# Designing a minibinder for acyl carrier protein

The target is acyl carrier protein from Rhodospirillales.

Target sequence: MAFRASIKQFLVEEFMPDVSMGQIEDDFDLIANGVIDSLGLLKVIAWLESRHELSIDVMDMVPENFSSVGAINAYLNRAKQLTAA

Starting binder sequence: PNPYVGVIIMFAYKRISAFLSNGPTKEDLIFLQAAIDNALDAIDILDKGENEEEAMKEVLKKEKEFSKKFSKHRKKYFLRQKKKRNQ

Here is the predicted structure of the unmutated complex.
Amino acid sequence: MAFRASIKQFLVEEFMPDVSMGQIEDDFDLIANGVIDSLGLLKVIAWLESRHELSIDVMDMVPENFSSVGAINAYLNRAKQLTAA
Amino acid sequence: PNPYVGVIIMFAYKRISAFLSNGPTKEDLIFLQAAIDNALDAIDILDKGENEEEAMKEVLKKEKEFSKKFSKHRKKYFLRQKKKRNQ
Repeated sequence: MAFRASIKQFLVEEFMPDVSMGQIEDDFDLIANGVIDSLGLLKVIAWLESRHELSIDVMDMVPENFSSVGAINAYLNRAKQLTAA
Repeated sequence: PNPYVGVIIMFAYKRISAFLSNGPTKEDLIFLQAAIDNALDAIDILDKGENEEEAMKEVLKKEKEFSKKFSKHRKKYFLRQKKKRNQ
């Protein structure tokens, strides 16, 4: 549940380096507004897999899971719970 | 077929669909065109790649170059969209 700050920091560092992470609201649509395009999504996924030691199923790579910081945070919590057994 | 190809197409579709509602400038259209071209190139790399790991490295390199070129426009568009949302 504490991943929002690191997600926002990654997004500004990789895609919008002159924007502060505080300007990204949890529910702002990153995909519709071009913060994450198709290839940016693959970069985000690669980063999440490395940072959290996850293997993200392609079937989970849908807009509902990746369209906002809040959505990504919720997905991470679900994915880490499944691996933490 | 490479499973990431479908992912690239689905997310490009979402981006294009959202674009039509914004009253875009010429610069916004150039940005969208570049994003689509980049997605098409990535599909070719992934479809033609005999080594999946090397193909993905090439795709991520293209994303890095795209972001360097368009980061200022992406910021401008982000701030403009954020302002609209707050009205």

None of these binders has been made or tested, so all structures and binding effects are predictions.

## 1. Q81->P

Problem. Binder Q81, in helix 3, lies against target F28 and N33 and hydrogen-bonds to N33. Does predicted binding survive Q81->P intact?

Solution. No, it weakens sharply. P81 makes no lasting contact, and distant links to target S38 and D29 disappear. Proline cannot donate a backbone hydrogen bond, so it probably distorts the helix. The starting design remains the current lead.

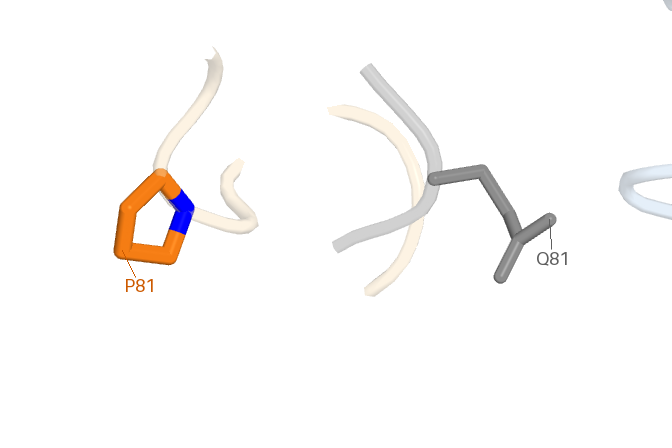
Q81->P, with the old binder overlaid on the new pose, the old side chain gray and the new orange; target residues, blue in other close-ups, are too distant to draw. Each close-up shows one of several predicted models, with close polar atoms joined by dashes; a bond that most other predictions lack is treated as absent in the text.

## 2. R74->Y

Problem. Binder R74, in helix 3, hydrogen-bonds to the backbone of target F15 and G34 and touches F15, M16 and V35. Would R74->Y give a better predicted binder?

Solution. No, a far worse one, which is dropped. The mutant cannot be placed reliably on the target. A rigid tyrosine probably cannot match arginine's reach and its ability to donate hydrogen bonds to backbone carbonyls.

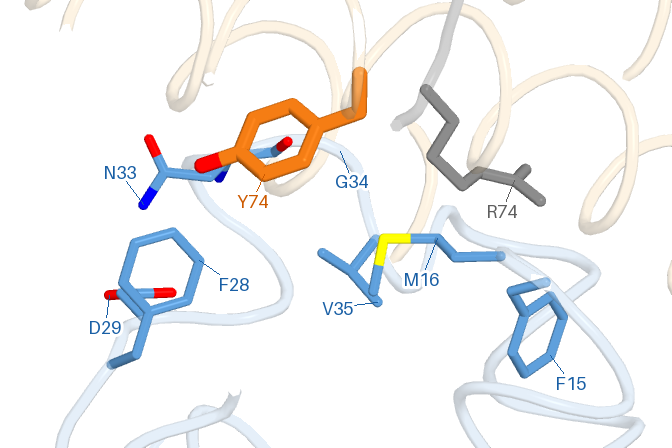
R74->Y overlaid on the earlier pose, near target F15, M16, G34 and V35.

## 3. K64->Y and L79->M

Problem. In helix 3, binder K64 grazes target K43, and binder L79 grazes target Q23. Do K64->Y and L79->M enhance predicted affinity over the current lead?

Solution. No, it is comparable, and neither swap is kept. Y64 still only skims K43, while M79 brushes target V19 and Q23. Both positions seem too peripheral to matter much.

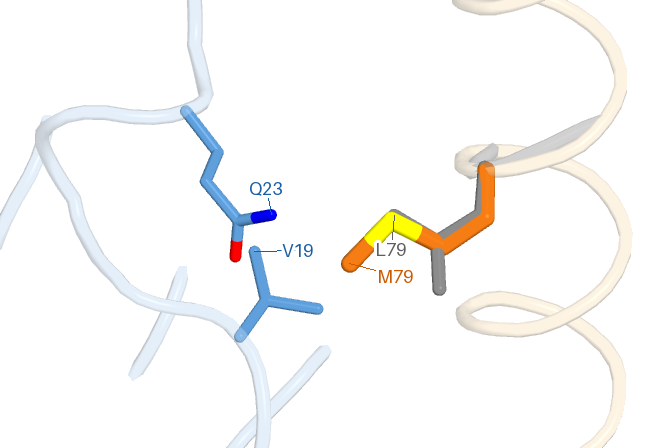
L79->M beside target V19 and Q23.

## 4. A39->D

Problem. Binder A39, in helix 2, sits just within reach of target S38 and L39. With A39->D, is the binder predicted to become less sticky?

Solution. No, it becomes much stickier, and this mutant is now the current lead. D39 touches the same residues just as lightly. Elsewhere, binder I8, R15 and F78 gain contact with target L39, D37 and V35, respectively, while R15 leaves target G34 and binder Q81 leaves target F28. Aspartate may suit the exposed backbone amides where a target helix begins at S38, but the contacts do not explain so large a gain.

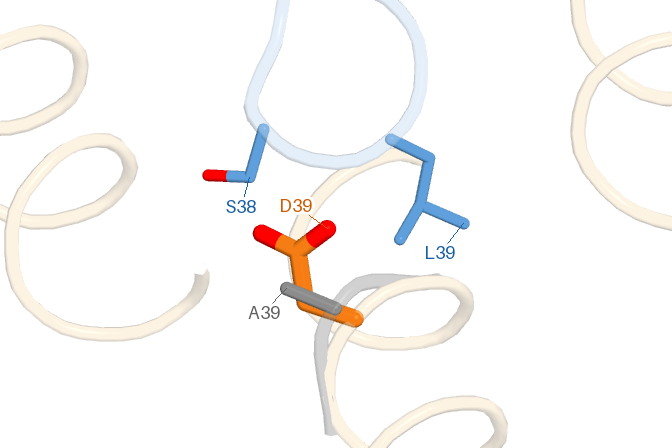
A39->D beside target S38 and L39.

## 5. D39->N and F78->L

Problem. Binder D39 grazes target S38 and L39. Binder F78, in helix 3, covers target M16, V19, Q23, I24, F28 and V35. Is D39->N with F78->L predicted to be affinity-enhancing, affinity-reducing or affinity-neutral?

Solution. Strongly affinity-reducing, so both are discarded. N39 sits much like aspartate but lacks its charge. L78 reaches only M16 and F28, and binder R74 loses a hydrogen bond to the target V35 backbone. Leucine probably underfills this largely hydrophobic patch, though either swap could be responsible.

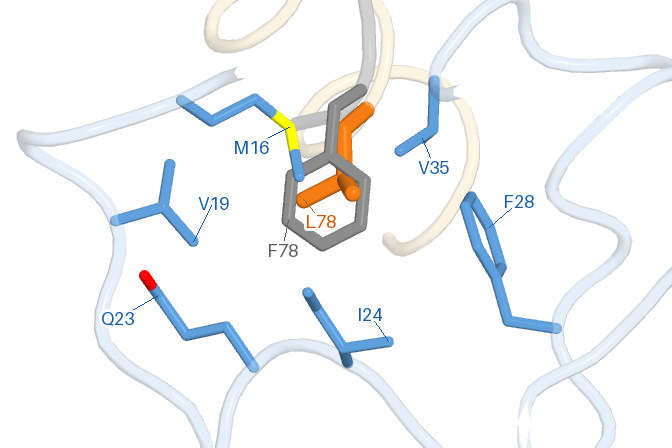
F78->L among target M16, V19, Q23, I24, F28 and V35.

## 6. V7->A and S71->H

Problem. Binder V7, in helix 1, rests on target M61. Binder S71, in helix 3, skims target F15 and P17. Does modelled binding survive V7->A and S71->H intact?

Solution. No, it weakens, and the current lead stays. A7 still meets M61 and H71 leans on P17, but binder R15 loses its salt bridge to target D37. Alanine may bury less hydrophobic surface, or histidine may crowd the loop; this pair cannot distinguish the two.

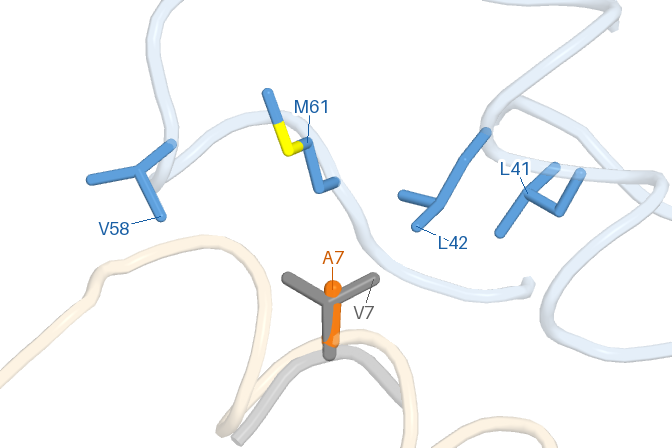
V7->A near target L41, L42, V58 and M61.

## 7. F78->Y

Problem. Binder F78 fills the patch formed by target M16, V19, Q23, I24, F28 and V35. Would F78->Y be expected to give a better binder?

Solution. No, a worse one, so phenylalanine stays. Y78 hydrogen-bonds to the Q23 backbone but no longer nestles against Q23 and I24. The hydroxyl seems to cost more in fit and lost hydration than its new bond repays.

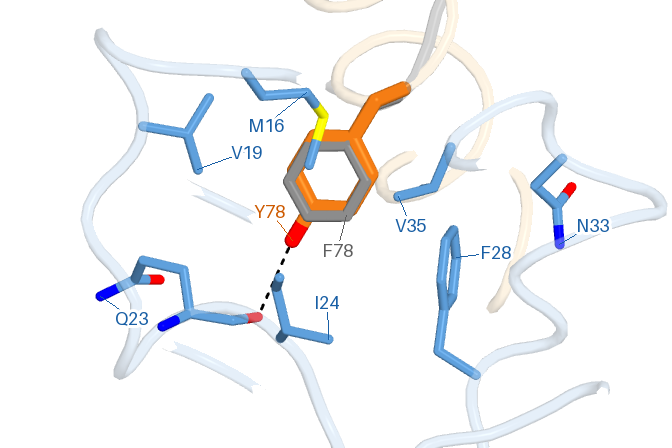
F78->Y among target M16, V19, Q23, I24, F28 and V35.

## 8. K14->R and L79->S

Problem. Binder K14, in helix 1, forms a salt bridge with target D29 and lies along target I31 and P63. Binder L79 grazes target Q23. Do K14->R and L79->S enhance computed affinity?

Solution. No, it is diminished, and both are dropped. R14 keeps D29 and I31 but loses P63, while S79 has no persistent contact. Binder K75 gains a salt bridge to target D18, and binder N38 leaves target L39. Poorer packing at 14 or serine's weaker helix preference could account for the decline.

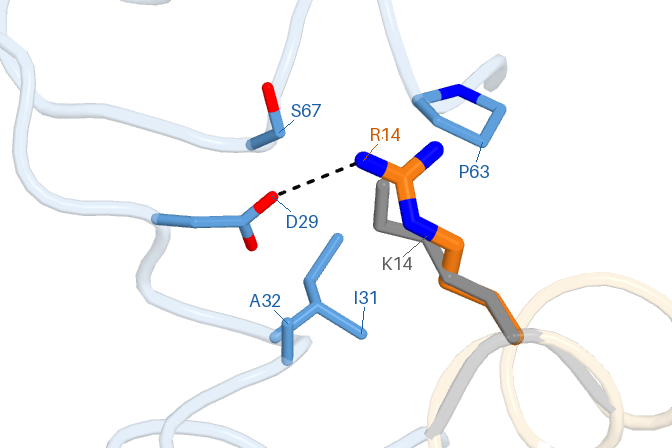
K14->R near target D29, I31 and P63.

## 9. Q81->M

Problem. In the current lead, binder Q81 touches and hydrogen-bonds to target N33. Is Q81->M predicted to make the binder less sticky?

Solution. No, it is about equally sticky, and the swap is not adopted. M81 keeps the contact without the hydrogen bond. That bond appears dispensable, which supports helix distortion as the trouble with proline.

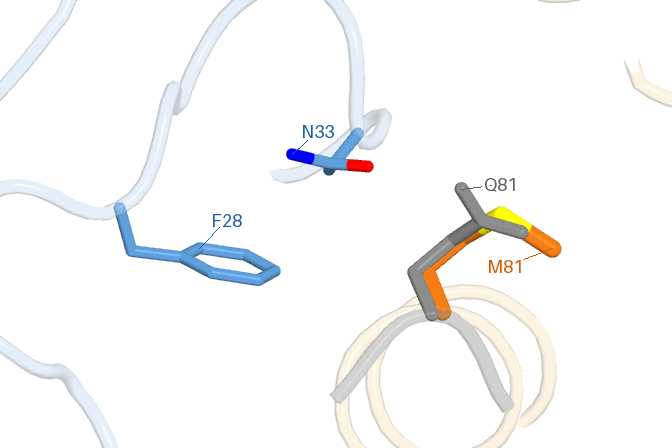
Q81->M beside target F28 and N33.

## 10. K14->Y and Y77->H

Problem. Binder K14 pairs with target D29 and touches I31 and P63. Binder Y77, in helix 3, rests against target N33. Categorise the predicted effect of K14->Y with Y77->H: enhancing, reducing or neutral.

Solution. Affinity-reducing, so the current lead stands. Y14 hydrogen-bonds to D29, keeps I31 and P63, and adds target A32. H77 bonds to the N33 backbone and meets target G34 and V35. However, binder R15 shifts toward G34 and loses its salt bridge to target D37, and binder F11 leaves target F66. These losses may outweigh the local gains.

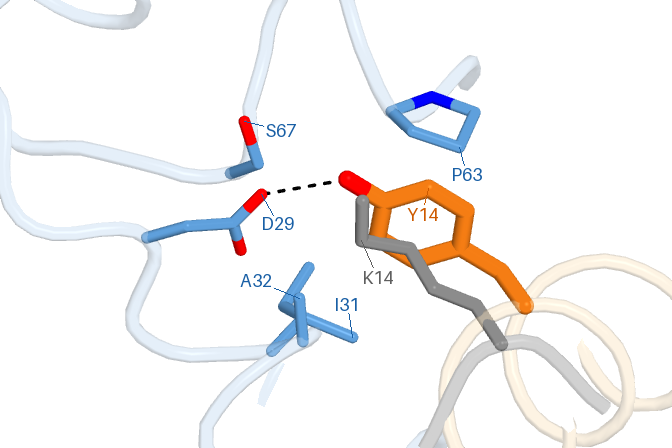
K14->Y near target D29, I31, A32 and P63.

## 11. K14->Y

Problem. Binder K14 again starts with its salt bridge to target D29 and its contacts with I31 and P63. Does predicted binding survive K14->Y alone?

Solution. Yes, essentially intact, though lysine is retained. Y14 hydrogen-bonds to D29 and spreads over target I31, A32 and P63, apparently compensating for the lost charge. The decline in mutant 10 therefore seems to need Y77->H, alone or in combination.

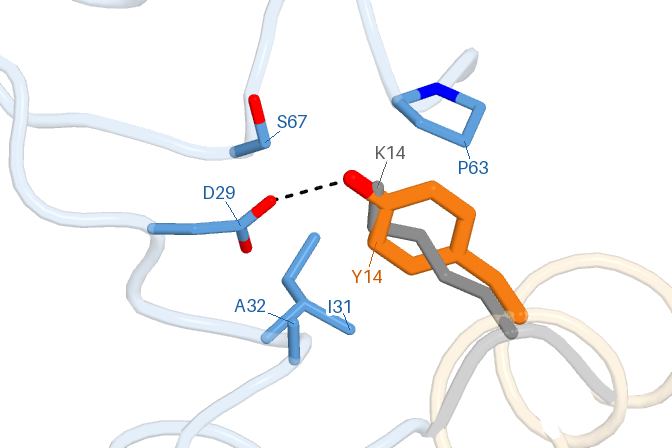
The single swap K14->Y near target D29, I31, A32 and P63.

## 12. R15->M and Y77->H

Problem. Binder R15, in helix 1, forms a salt bridge with target D37, and binder Y77 touches target N33. Would R15->M with Y77->H give a better predicted binder?

Solution. Yes, a better one, and it becomes the current lead. M15 lies across target I31, G34 and D37, while H77 stays on N33. Binder F19 and F66 gain target N33 and D37, respectively. Binder D39 now hydrogen-bonds to target S38, as binder I8 and A12 lose their backbone bonds to it. Methionine may fit this loop better than a bulky charged group, but neither swap is tried alone, so the credit belongs to the pair.

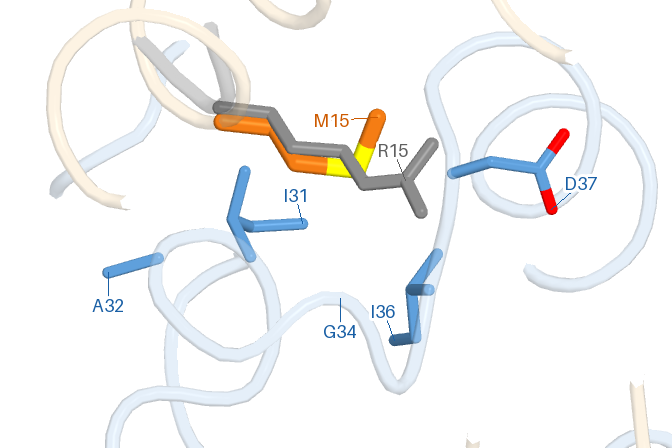
R15->M near target I31, G34 and D37.

## 13. F19->M

Problem. Binder F19, in helix 1, lies against target N33 and G34. Does F19->M enhance modelled affinity over the current lead?

Solution. No, it is diminished, and F19 stays. M19 only brushes target A32, N33 and G34. Binder K14 loses its salt bridge to target D29, and binder F11 leaves target F66. A flat ring probably covers the exposed backbone around glycine better than a flexible chain does.

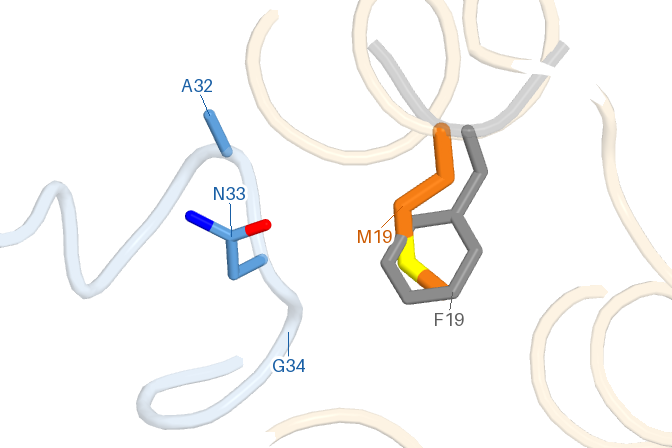
F19->M beside target A32, N33 and G34.

## 14. F11->G and H77->Y

Problem. Binder F11, in helix 1, sits among target I31, S38, L41, M61, V62, P63 and F66. Binder H77 touches target N33. Are F11->G and H77->Y expected to make the binder less sticky?

Solution. Yes, less sticky, and neither is kept. G11 makes only faint contact with I31 and S38, while Y77 meets N33 and target G34. Binder V7 gains target L41 and L42. An emptied hydrophobic pocket and a looser helix are plausible causes, although the return to tyrosine may contribute.

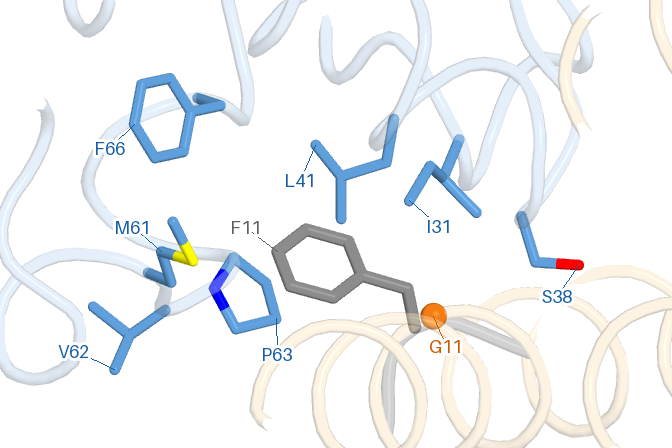
F11->G among target I31, S38, L41, M61, V62, P63 and F66.

## 15. D39->L and R74->I

Problem. Binder D39 hydrogen-bonds to target S38, close to the like charge of target D37. Binder R74 forms a salt bridge with D37, bonds to the target G34 and V35 backbone, and touches F15, M16 and V35. Is D39->L with R74->I predicted to enhance affinity, reduce it or leave it unchanged?

Solution. It reduces it greatly, and the mutant is set aside. No dependable bound arrangement emerges. Neither hydrophobic side chain can make the polar bonds it replaces. The result echoes R74->Y, but the swaps' separate effects are unknown.

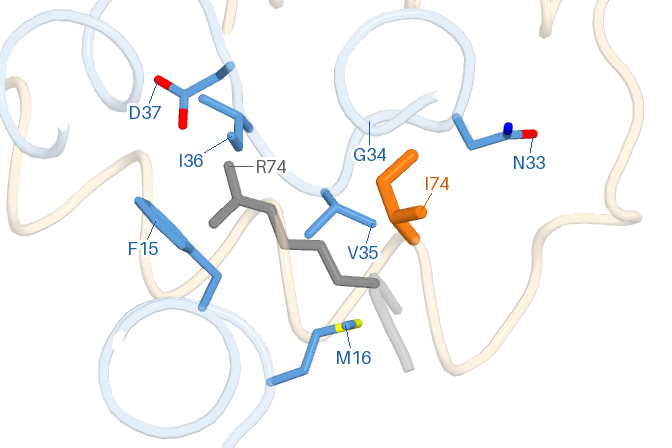
R74->I overlaid on the earlier pose, near target F15, M16, G34, V35 and D37.

## 16. Q81->M

Problem. Binder Q81 now touches target F28 and N33 without a hydrogen bond. Does computed binding survive Q81->M in this setting?

Solution. Yes, about intact, and the current lead is unchanged. M81 keeps both contacts, again suggesting that a long, helix-friendly side chain suffices here.

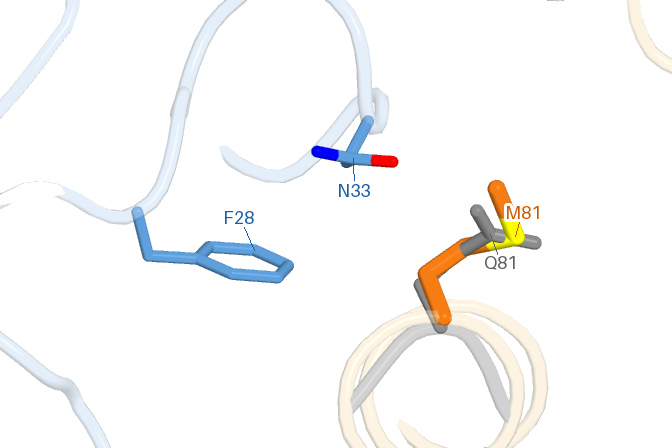
Q81->M beside target F28 and N33.

## 17. E63->G

Problem. Binder E63, in helix 3, forms a salt bridge with target K43 and lies along target L39, G40 and the similarly charged D37. Would E63->G give a better predicted binder?

Solution. No, a far worse one, so E63 stays. G63 merely grazes L39, and binder F11, K14 and M15 also lose contacts. Any relief of repulsion from D37 is probably overwhelmed by the lost salt bridge, lost packing and a more flexible helix.

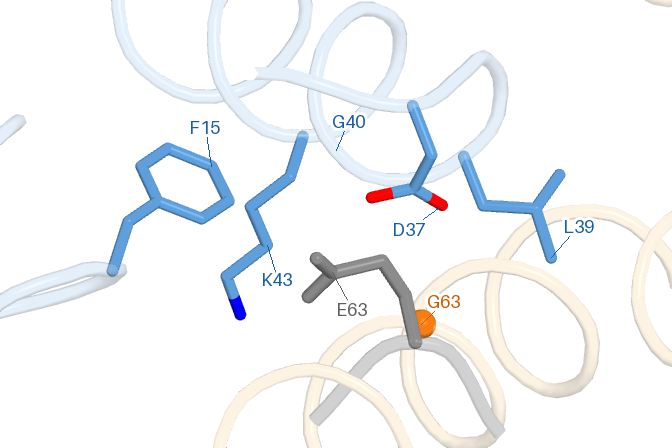
E63->G near target D37, L39, G40 and K43.

## 18. I30->K

Problem. Binder I30, in helix 2, has no lasting contact with the target. Does I30->K enhance predicted affinity?

Solution. No, it is comparable, and the swap is not kept. K30 also stays clear of the target, which probably explains the indifference.

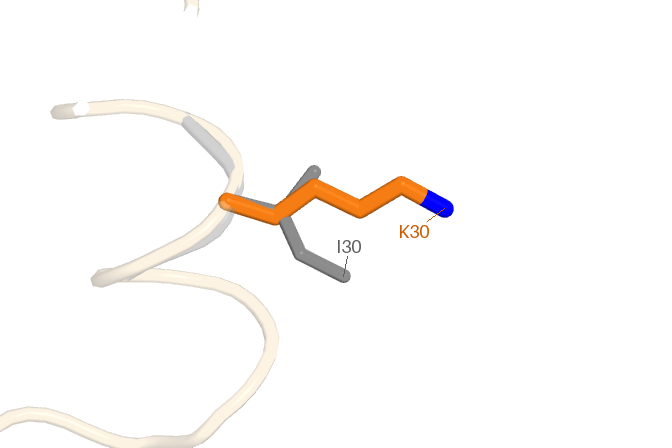
I30->K, with no target residue near enough to draw.

## What this target wants

The best design is mutant 12, which carries A39->D, R15->M and Y77->H and is predicted to bind far better than the starting design.

Final binder sequence: PNPYVGVIIMFAYKMISAFLSNGPTKEDLIFLQAAIDNDLDAIDILDKGENEEEAMKEVLKKEKEFSKKFSKHRKKHFLRQKKKRNQ

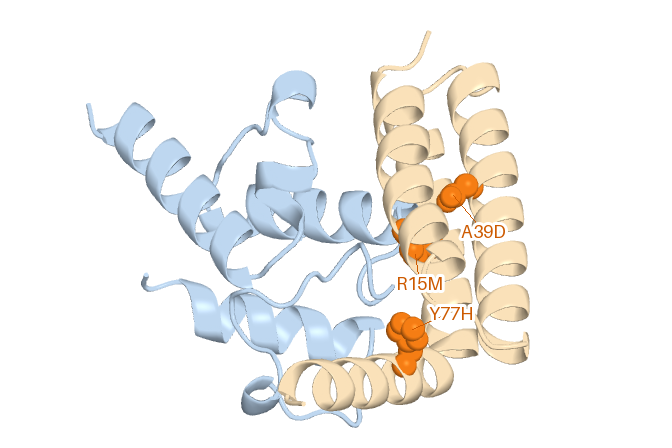
The final complex, with the target pale blue, the binder pale orange and the side chains that differ from the start as orange spheres.

The predictions favor hydrophobic anchors on helices 1 and 3. Binder F11 fills the pocket lined by target I31, L41, M61 and F66, binder F78 covers the patch around target M16, V19 and F28, and binder F19 lies over target N33 and G34. Phenylalanine is preferred at each, though the evidence at 11 comes from a paired swap.

They also favor well-placed charges: binder R74 for the target backbone at G34 and V35 and for D37, binder E63 for target K43, and binder D39 beside target S38. Binder M15 and H77 are favored together against the target loop from I31 to D37. Position 14 accepts lysine or tyrosine facing target D29, and position 81 accepts glutamine or methionine. Positions 30, 64 and 79 tolerate some change without evident gain.

The predictions argue against proline or glycine in the contacting helices, against shrinking the anchors or adding a hydroxyl at 78, and against replacing R74 with an aromatic or hydrophobic residue. A new hydrogen bond is not enough if the surrounding fit suffers.